Scientist: How does an antibody grip a surface where hydrophobic side chains and a strand's backbone lie beside charged helices? That is the problem at this site on ParE, the toxin of the type II toxin-antitoxin system parDE.

The target sequence is: MYQIFTANPKTEKILRKNIEFKQEIKNKLDKLKENPYKANNAHTLHGELKGKWTCWLGANIRAIYTINEKEKLIIIEAVGTHKIY

The starting antibody Fv is: VH: EVQLLESGGGLVQPGGSLRLSCAASGFTFSRFAMSWVRQAPGKGLEWVSSISSSGGSTYYADSVKGRFTISRDNSKNTLYLQMNSLRAEDTAVYYCARFGTYYPPGESRDPVWGQGTTVTVSS VL: QAVLTQPASLSASPGASASLTCTLRSGLNVDLYNIYWYQQKPGSPPQYLLRYSFLGSKQQGSGVPSRFSGSKDASANAGILLISGLQSEDEADYYCMITQDDVVVFGGGTKLTVL

Folding the sequences together gives this model.
Amino acid sequence: MYQIFTANPKTEKILRKNIEFKQEIKNKLDKLKENPYKANNAHTLHGELKGKWTCWLGANIRAIYTINEKEKLIIIEAVGTHKIY
Amino acid sequence: EVQLLESGGGLVQPGGSLRLSCAASGFTFSRFAMSWVRQAPGKGLEWVSSISSSGGSTYYADSVKGRFTISRDNSKNTLYLQMNSLRAEDTAVYYCARFGTYYPPGESRDPVWGQGTTVTVSS
Amino acid sequence: QAVLTQPASLSASPGASASLTCTLRSGLNVDLYNIYWYQQKPGSPPQYLLRYSFLGSKQQGSGVPSRFSGSKDASANAGILLISGLQSEDEADYYCMITQDDVVVFGGGTKLTVL
């Protein structure tokens, strides 16, 4: 099972606020910890974001993240609407 | 190896001033917020001040606000604490710390503490 | 009212377990905070043990034995450091810490005695 952390304070504030009011987002993050390659429509990104992943968290919210397979870490770098792309 | 090394501690009279420095190495200093934490003899840890990675935001404990100024020079990988109007209750070991609350890409995730520098305020 | 409350002391026998608590004051919710734990021995700086994130993730410090573990007790509004298989070298002061917007808060610390 992977462990999820955030890369920056902006992302942490957005996640904390959304989890406080919407349990669905916490449940989606829990599923991401089980399989960050497939859960929540996960897929790789291209261009300037090459090497990064994205998935749905519900409520029109998605995440951009990287995976450290050696340490089993998921690092969330951005959370928000389609504008984070 | 991530290292933090404090300097500038010493004996000073009440009302005096000191400037502490913390030299950082082994990580990209400009990506991390930094903190000063102190510990009076026989007492617990007390957060003193923090500064954002860019230096644009500073935060202070109420006990030091108006007397202490945190700053950083990212080109020298150095954190500073200017301490003015020192009081006997400022006597402590002062630690430089990187708490690593976030995981910047490609950096170590562990909080790091320096060895501390001792400040004694006594007449 | 203190933001973080830790018992001042705790004693346990070698080989037993110790459960150290870090209680957040009323108005704060342990499920929304990252909880950090540090060990400090006399004459030395604090050493990072582990953290338990608001996302339910945990991260062990480098070289910290697996017998140190973190959890939360939501009903008590507390973070918990569990030390199993106590050894004499585990005798130390233990501090919890939380952060918000680059402001840091420490608990008062717990002195663990191993007898």

Colleague: Every structure and outcome here reflects a computed view of the interface rather than a laboratory measurement. H: and L: mark the antibody's heavy and light chains, and unprefixed residues belong to the target. Numbering runs sequentially along each chain, not by an antibody scheme.

Scientist: What happens with H:Y103W+L:S57P, in CDR-H3 and CDR-L2?

Colleague: That mutant is a predicted loss. Tryptophan touches L73 and I75 but gives up tyrosine's contact with F5 and its backbone hydrogen bond to T6. Proline keeps only Q3, dropping serine's contacts with I4 and F5, including a hydrogen bond to the I4 backbone. Both changes disturb contacts along the strand, so neither can be singled out.

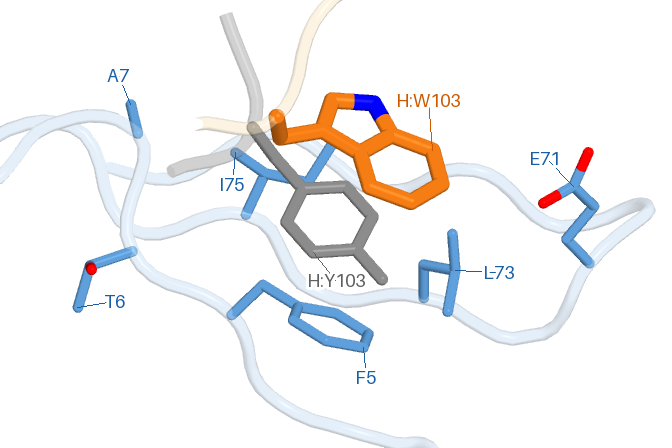
H:Y103W is shown near F5, T6, L73 and I75, with the old side chain gray, the new one orange and target residues blue. Dashes in these pictures mark polar contacts in a single prediction; only those that persist from model to model count as bonds in the text.

Scientist: What about L:L32W in CDR-L1?

Colleague: It brings a predicted loss. Tryptophan keeps leucine's backbone hydrogen bond to R16, still rests against R16 and E20, and also reaches I19. The contacts alone do not explain the result.

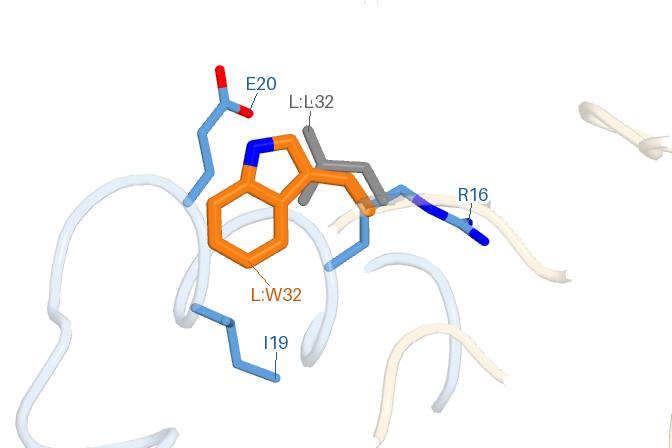
L:L32W is shown with R16, I19 and E20.

Scientist: And L:D101L in CDR-L3?

Colleague: The prediction is essentially unchanged. Aspartate's salt bridge to K13 gives way to leucine's contact with P9 and a backbone hydrogen bond to E12. Elsewhere, some packing appears, while L:N34 loses its hydrogen bond to E12. These exchanges may cancel, and the starting design remains our reference, the best so far.

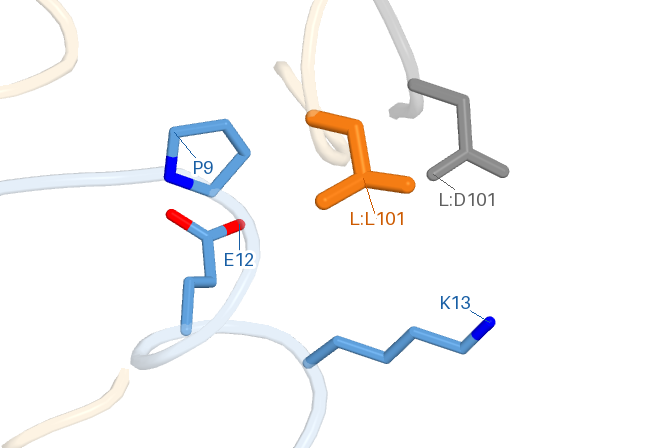
L:D101L appears beside P9, E12 and K13.

Scientist: How does L:G56N in CDR-L2 fare?

Colleague: It is a predicted gain and becomes the reference. Glycine only grazes Q3 and K33, whereas asparagine makes a backbone hydrogen bond to K33. Replacing a flexible glycine may steady the loop, enough to tolerate the framework's L:K72 now lying near the similarly charged K26.

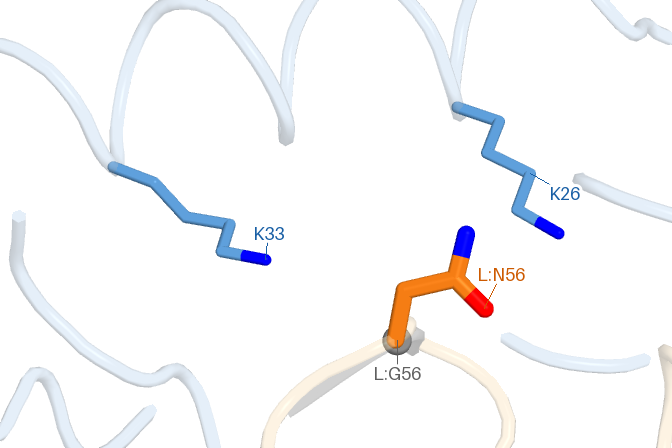
L:G56N is drawn with K26 and K33.

Scientist: On that background, what does H:T101R do in CDR-H3?

Colleague: It comes out about level and is not kept. Threonine merely brushes E12, and arginine finds no lasting partner. L:L55 loses its backbone hydrogen bond to K33, at no evident cost.

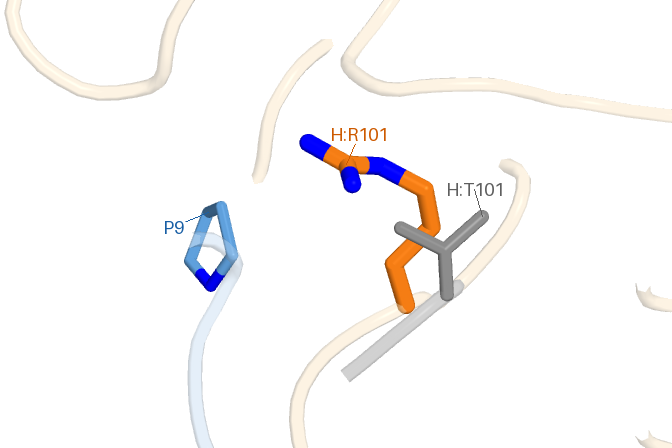
H:T101R is shown with P9.

Scientist: What about L:S57D?

Colleague: A predicted loss, so the reference stands. Aspartate keeps the Q3 contact and the hydrogen bond to the I4 backbone, and adds a salt bridge to K33. However, serine's packing against I4 and F5 disappears, as do the L:S53 contact with F5 and the L:N56 bond to K33. Those may outweigh the new charge pair.

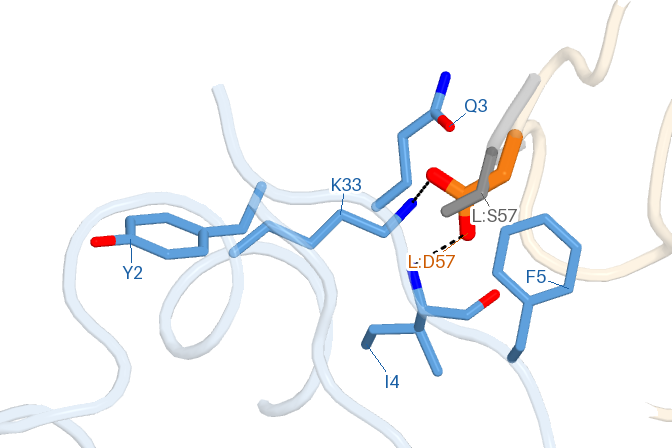
L:S57D appears with Q3, I4, F5 and K33.

Scientist: Suppose the CDR-H3 neighbours trade places, as H:Y103P+H:P104Y?

Colleague: The swap gives a predicted gain and is carried forward. In the reference, H:Y103 touches F5, L73 and I75 and bonds to the T6 backbone. Proline lacks the backbone NH for donating such a bond, but nestles against F5, A7 and I75. H:Y104 skims A7, N8 and P9, where proline skims only A7.

Elsewhere, H:Y102 gains a hydrogen bond to E12, H:R109 reaches F5, and the L:D31 backbone bonds to K26, while L:S53 and L:S57 lose packing along the strand. The pair may reshape the loop favorably, but this mutant cannot divide the credit.

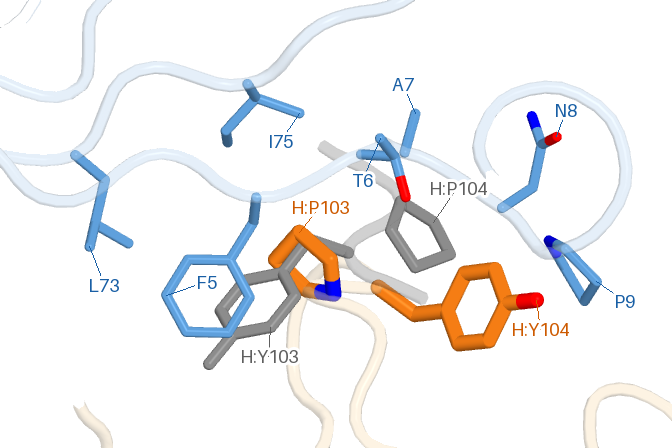
H:Y103P+H:P104Y is shown with F5, T6, A7, N8, P9, L73 and I75.

Scientist: What follows from L:F54L in CDR-L2?

Colleague: A predicted loss follows. Phenylalanine spans E12, L15, R16 and I19 along a helix. Leucine retains E12, R16 and the backbone hydrogen bond to K26, but misses L15 and I19. The broad ring seems better suited to covering those hydrophobic side chains.

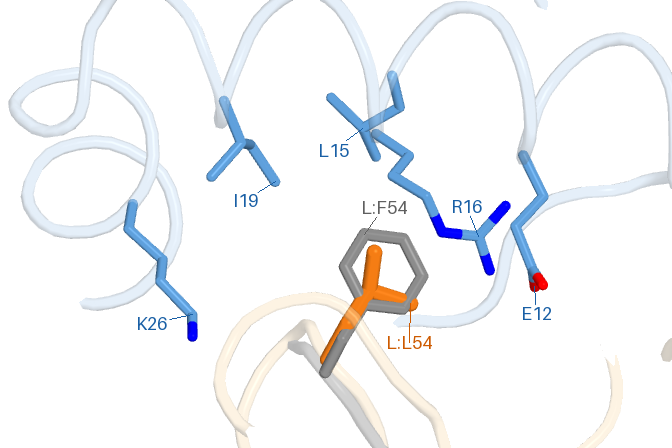
L:F54L is drawn with E12, L15, R16, I19 and K26.

Scientist: And H:Y102R in CDR-H3?

Colleague: The predicted loss is large. Tyrosine lies across A7, N8, P9 and E12 and hydrogen-bonds to E12. Arginine keeps only N8 and P9, forming no salt bridge with E12 despite its charge. The light chain also loses its hydrogen bonds to K26, and new contacts from H:G106 and L:N56 apparently cannot compensate.

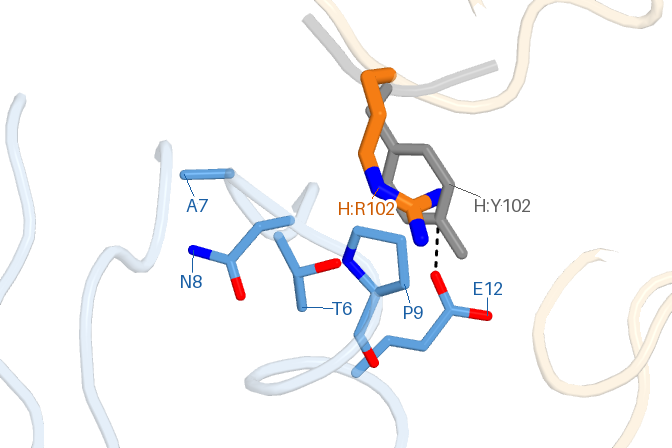
H:Y102R appears beside A7, N8, P9 and E12.

Scientist: How about H:P103H?

Colleague: This is a predicted loss. Histidine restores the backbone hydrogen bond to T6 and keeps I75, but lacks proline's contacts with F5 and A7. H:Y102 also loses its bond to E12. Proline's fit seems worth more than the recovered backbone bond.

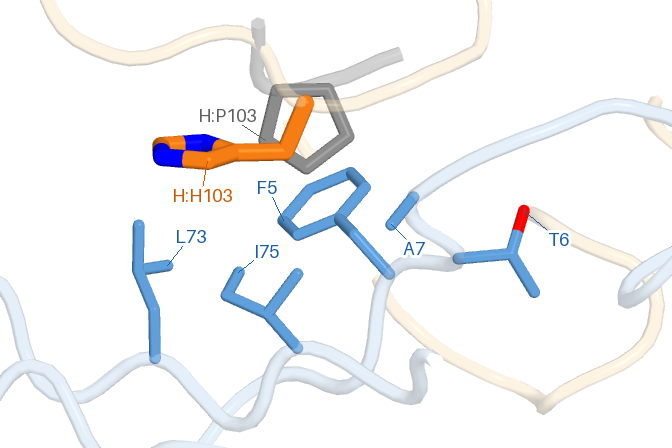
H:P103H is shown with F5, T6, A7 and I75.

Scientist: What does H:Y102M do?

Colleague: It produces a large predicted loss. Of tyrosine's partners, methionine retains only A7, and the L:D31 bond to K26 goes too. Like arginine, it is long and flexible, which suggests that this spot prefers a flat ring with a hydrogen-bonding group.

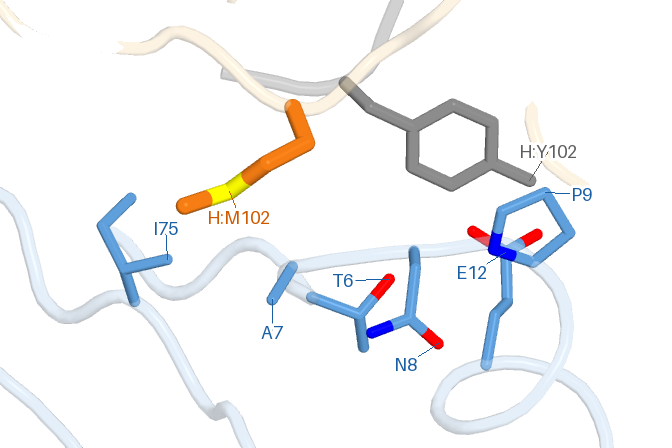
H:Y102M is drawn with A7, N8, P9 and E12.

Scientist: And H:P103Q?

Colleague: That too is a large predicted loss. Like histidine, glutamine bonds to the T6 backbone and touches I75 while leaving F5 and A7. This again points to proline's shape, although the contacts do not show why glutamine fares worse than histidine.

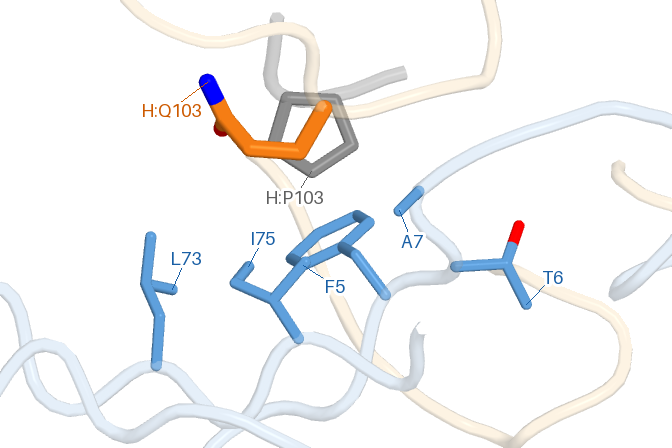
H:P103Q appears with F5, T6, A7 and I75.

Scientist: Back in CDR-L2, what about L:N56S?

Colleague: It is predicted to be roughly neutral, so asparagine stays. Serine only brushes K26 and K33, without the backbone bond to K33. Hydrogen bonds from L:D31 to K26 and L:S57 to Q3 vanish, but so does the close approach of L:K72 to K26. Less repulsion may balance the missing bonds.

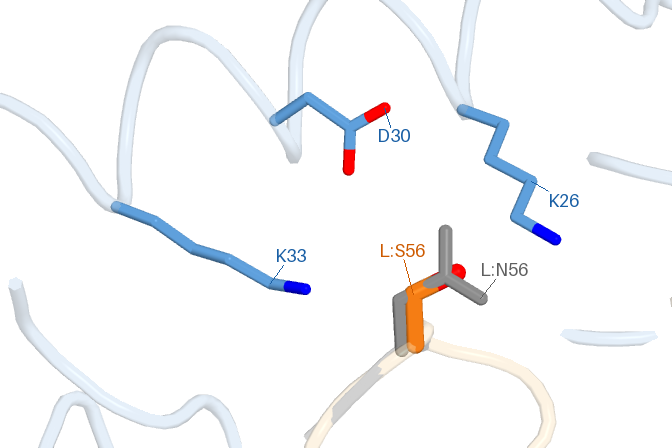
L:N56S is shown near K26, D30 and K33.

Scientist: How does H:Y104V+L:N56D compare?

Colleague: Together they make a predicted loss. Valine has no lasting contact where tyrosine skims A7, N8 and P9. Aspartate trades the K33 backbone bond for a salt bridge to K26, while L:D31 and L:F54 lose their bonds to that lysine and L:F54 leaves L15. Either change could be responsible.

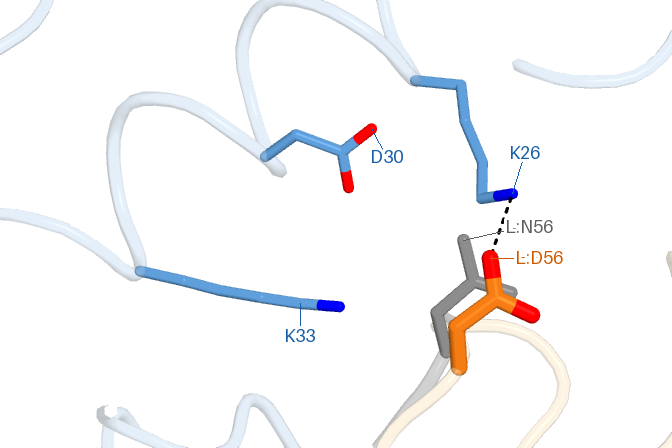
L:N56D is drawn with K26, D30 and K33.

Scientist: What about H:Y104L alone?

Colleague: A large predicted loss results. Leucine lacks even tyrosine's faint contacts with A7, N8 and P9, and H:R109 comes off F5, although L:S57 regains packing against I4. Such modest differences hardly account for the size, so tyrosine may help indirectly by supporting the loop.

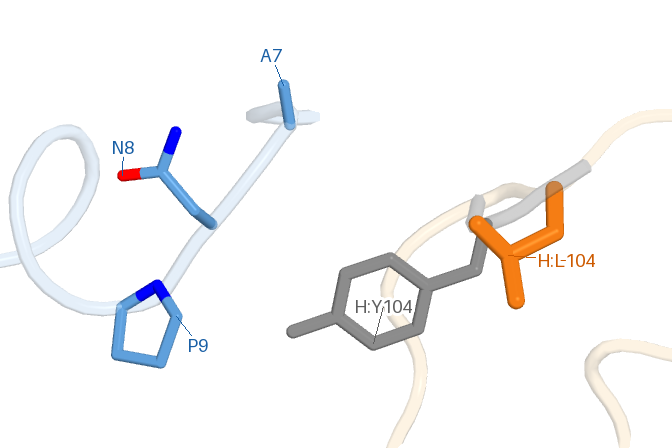
H:Y104L appears beside A7, N8 and P9.

Scientist: What happens with L:L32F+L:S57K?

Colleague: The mutant suffers a large predicted loss. Phenylalanine keeps leucine's E20 contact and R16 backbone bond, and adds packing against R16 and I19. Lysine loses serine's hold on Q3 and I4. The antibody shifts on the target, and H:Y102 loses N8, P9 and its bond to E12. A positive charge near K33 may be unwelcome, but the lysine's effect is not isolated.

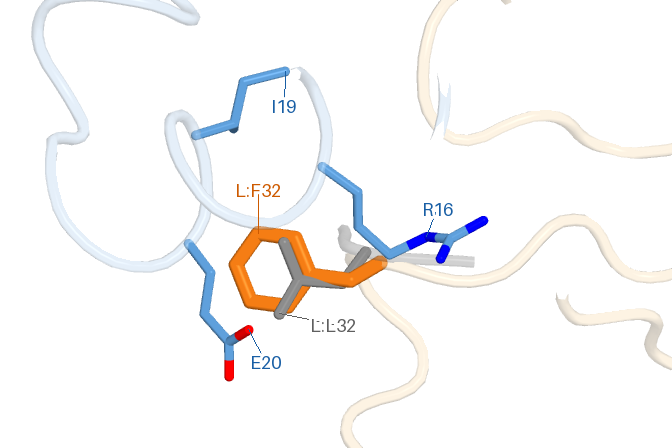
L:L32F is shown with R16, I19 and E20.

Scientist: And H:Y104R?

Colleague: It registers as a predicted loss. Arginine settles on nothing in place of tyrosine's glancing contacts, while H:Y102 stops pressing against E12 and H:R109 leaves F5. As with leucine, the effect may pass through neighbouring loop residues.

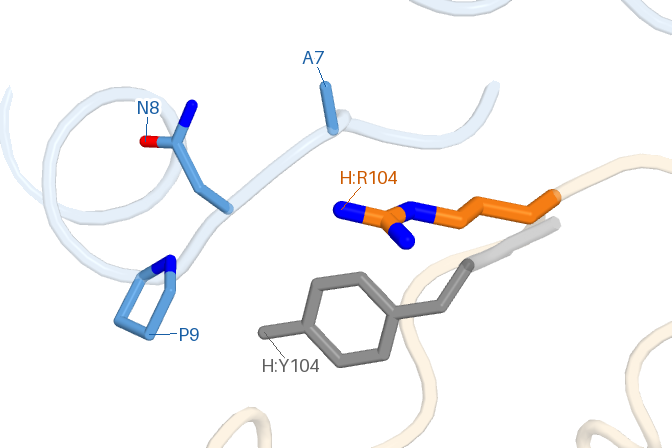
H:Y104R is drawn near A7, N8 and P9.

Scientist: What does L:S57D do on the current reference?

Colleague: Here it is a predicted gain, and it is kept. Aspartate preserves packing against Q3 and the bond to the I4 backbone, exchanging serine's hydrogen bond to Q3 for a salt bridge to K33. With the heavy-chain swap present, L:S53 and L:S57 already lack the strand packing that this change removes in the earlier background. The salt bridge therefore probably comes at a lower price.

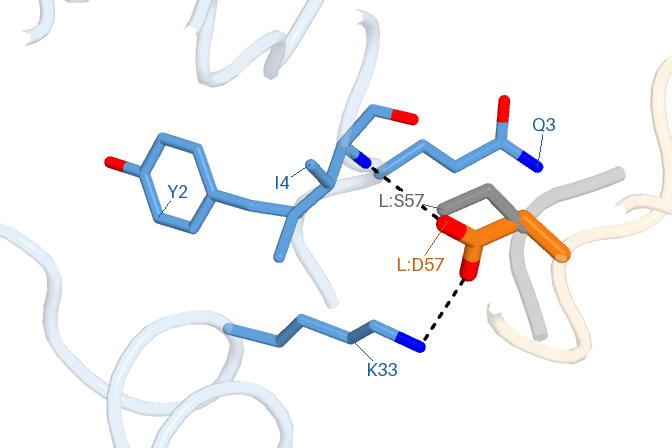
L:S57D appears with Y2, Q3, I4 and K33.

Scientist: Which design is best overall?

Colleague: The one carrying H:Y103P+H:P104Y+L:G56N+L:S57D. It shows a large predicted gain over the start, and its interface is modelled with confidence, though real binding remains unknown.

Its sequence is: VH: EVQLLESGGGLVQPGGSLRLSCAASGFTFSRFAMSWVRQAPGKGLEWVSSISSSGGSTYYADSVKGRFTISRDNSKNTLYLQMNSLRAEDTAVYYCARFGTYPYPGESRDPVWGQGTTVTVSS VL: QAVLTQPASLSASPGASASLTCTLRSGLNVDLYNIYWYQQKPGSPPQYLLRYSFLNDKQQGSGVPSRFSGSKDASANAGILLISGLQSEDEADYYCMITQDDVVVFGGGTKLTVL

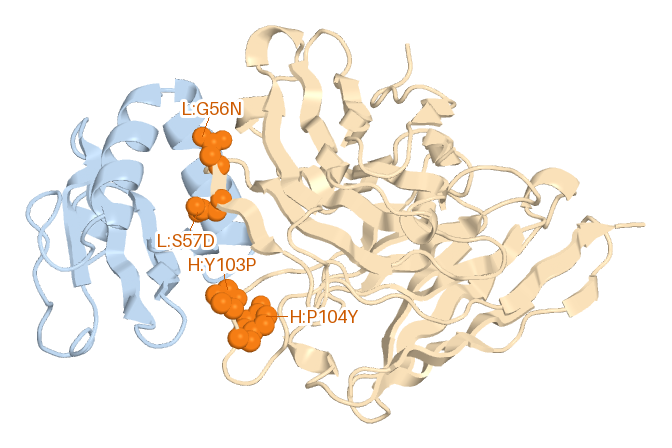
The whole final complex is shown with the target pale blue, the binder pale orange and side chains that differ from the start as orange spheres.

Scientist: So what does this target want from a binder?

Colleague: The predictions favor an interface carried by CDR-H3 and CDR-L2. In the heavy chain, that means the ring and hydroxyl of H:Y102 across A7, N8, P9 and E12, compact H:P103 against F5 and I75, and aromatic H:Y104 despite its scant direct contact. In the light chain, they favor the L:F54 ring over L15 and I19, asparagine or serine in place of L:G56, and acidic L:D57 beside K33, provided the heavy-chain swap is present. H:R109 pairing with E71 and L:L55 against I4 and L15 also feature, though no mutant probes them.

They disfavor flexible replacements for H:Y102, polar ones for H:P103, nonaromatic ones for H:Y104 or L:F54, and tryptophan for L:L32. An added contact or salt bridge tends to be favored only when it costs little of the fit already there.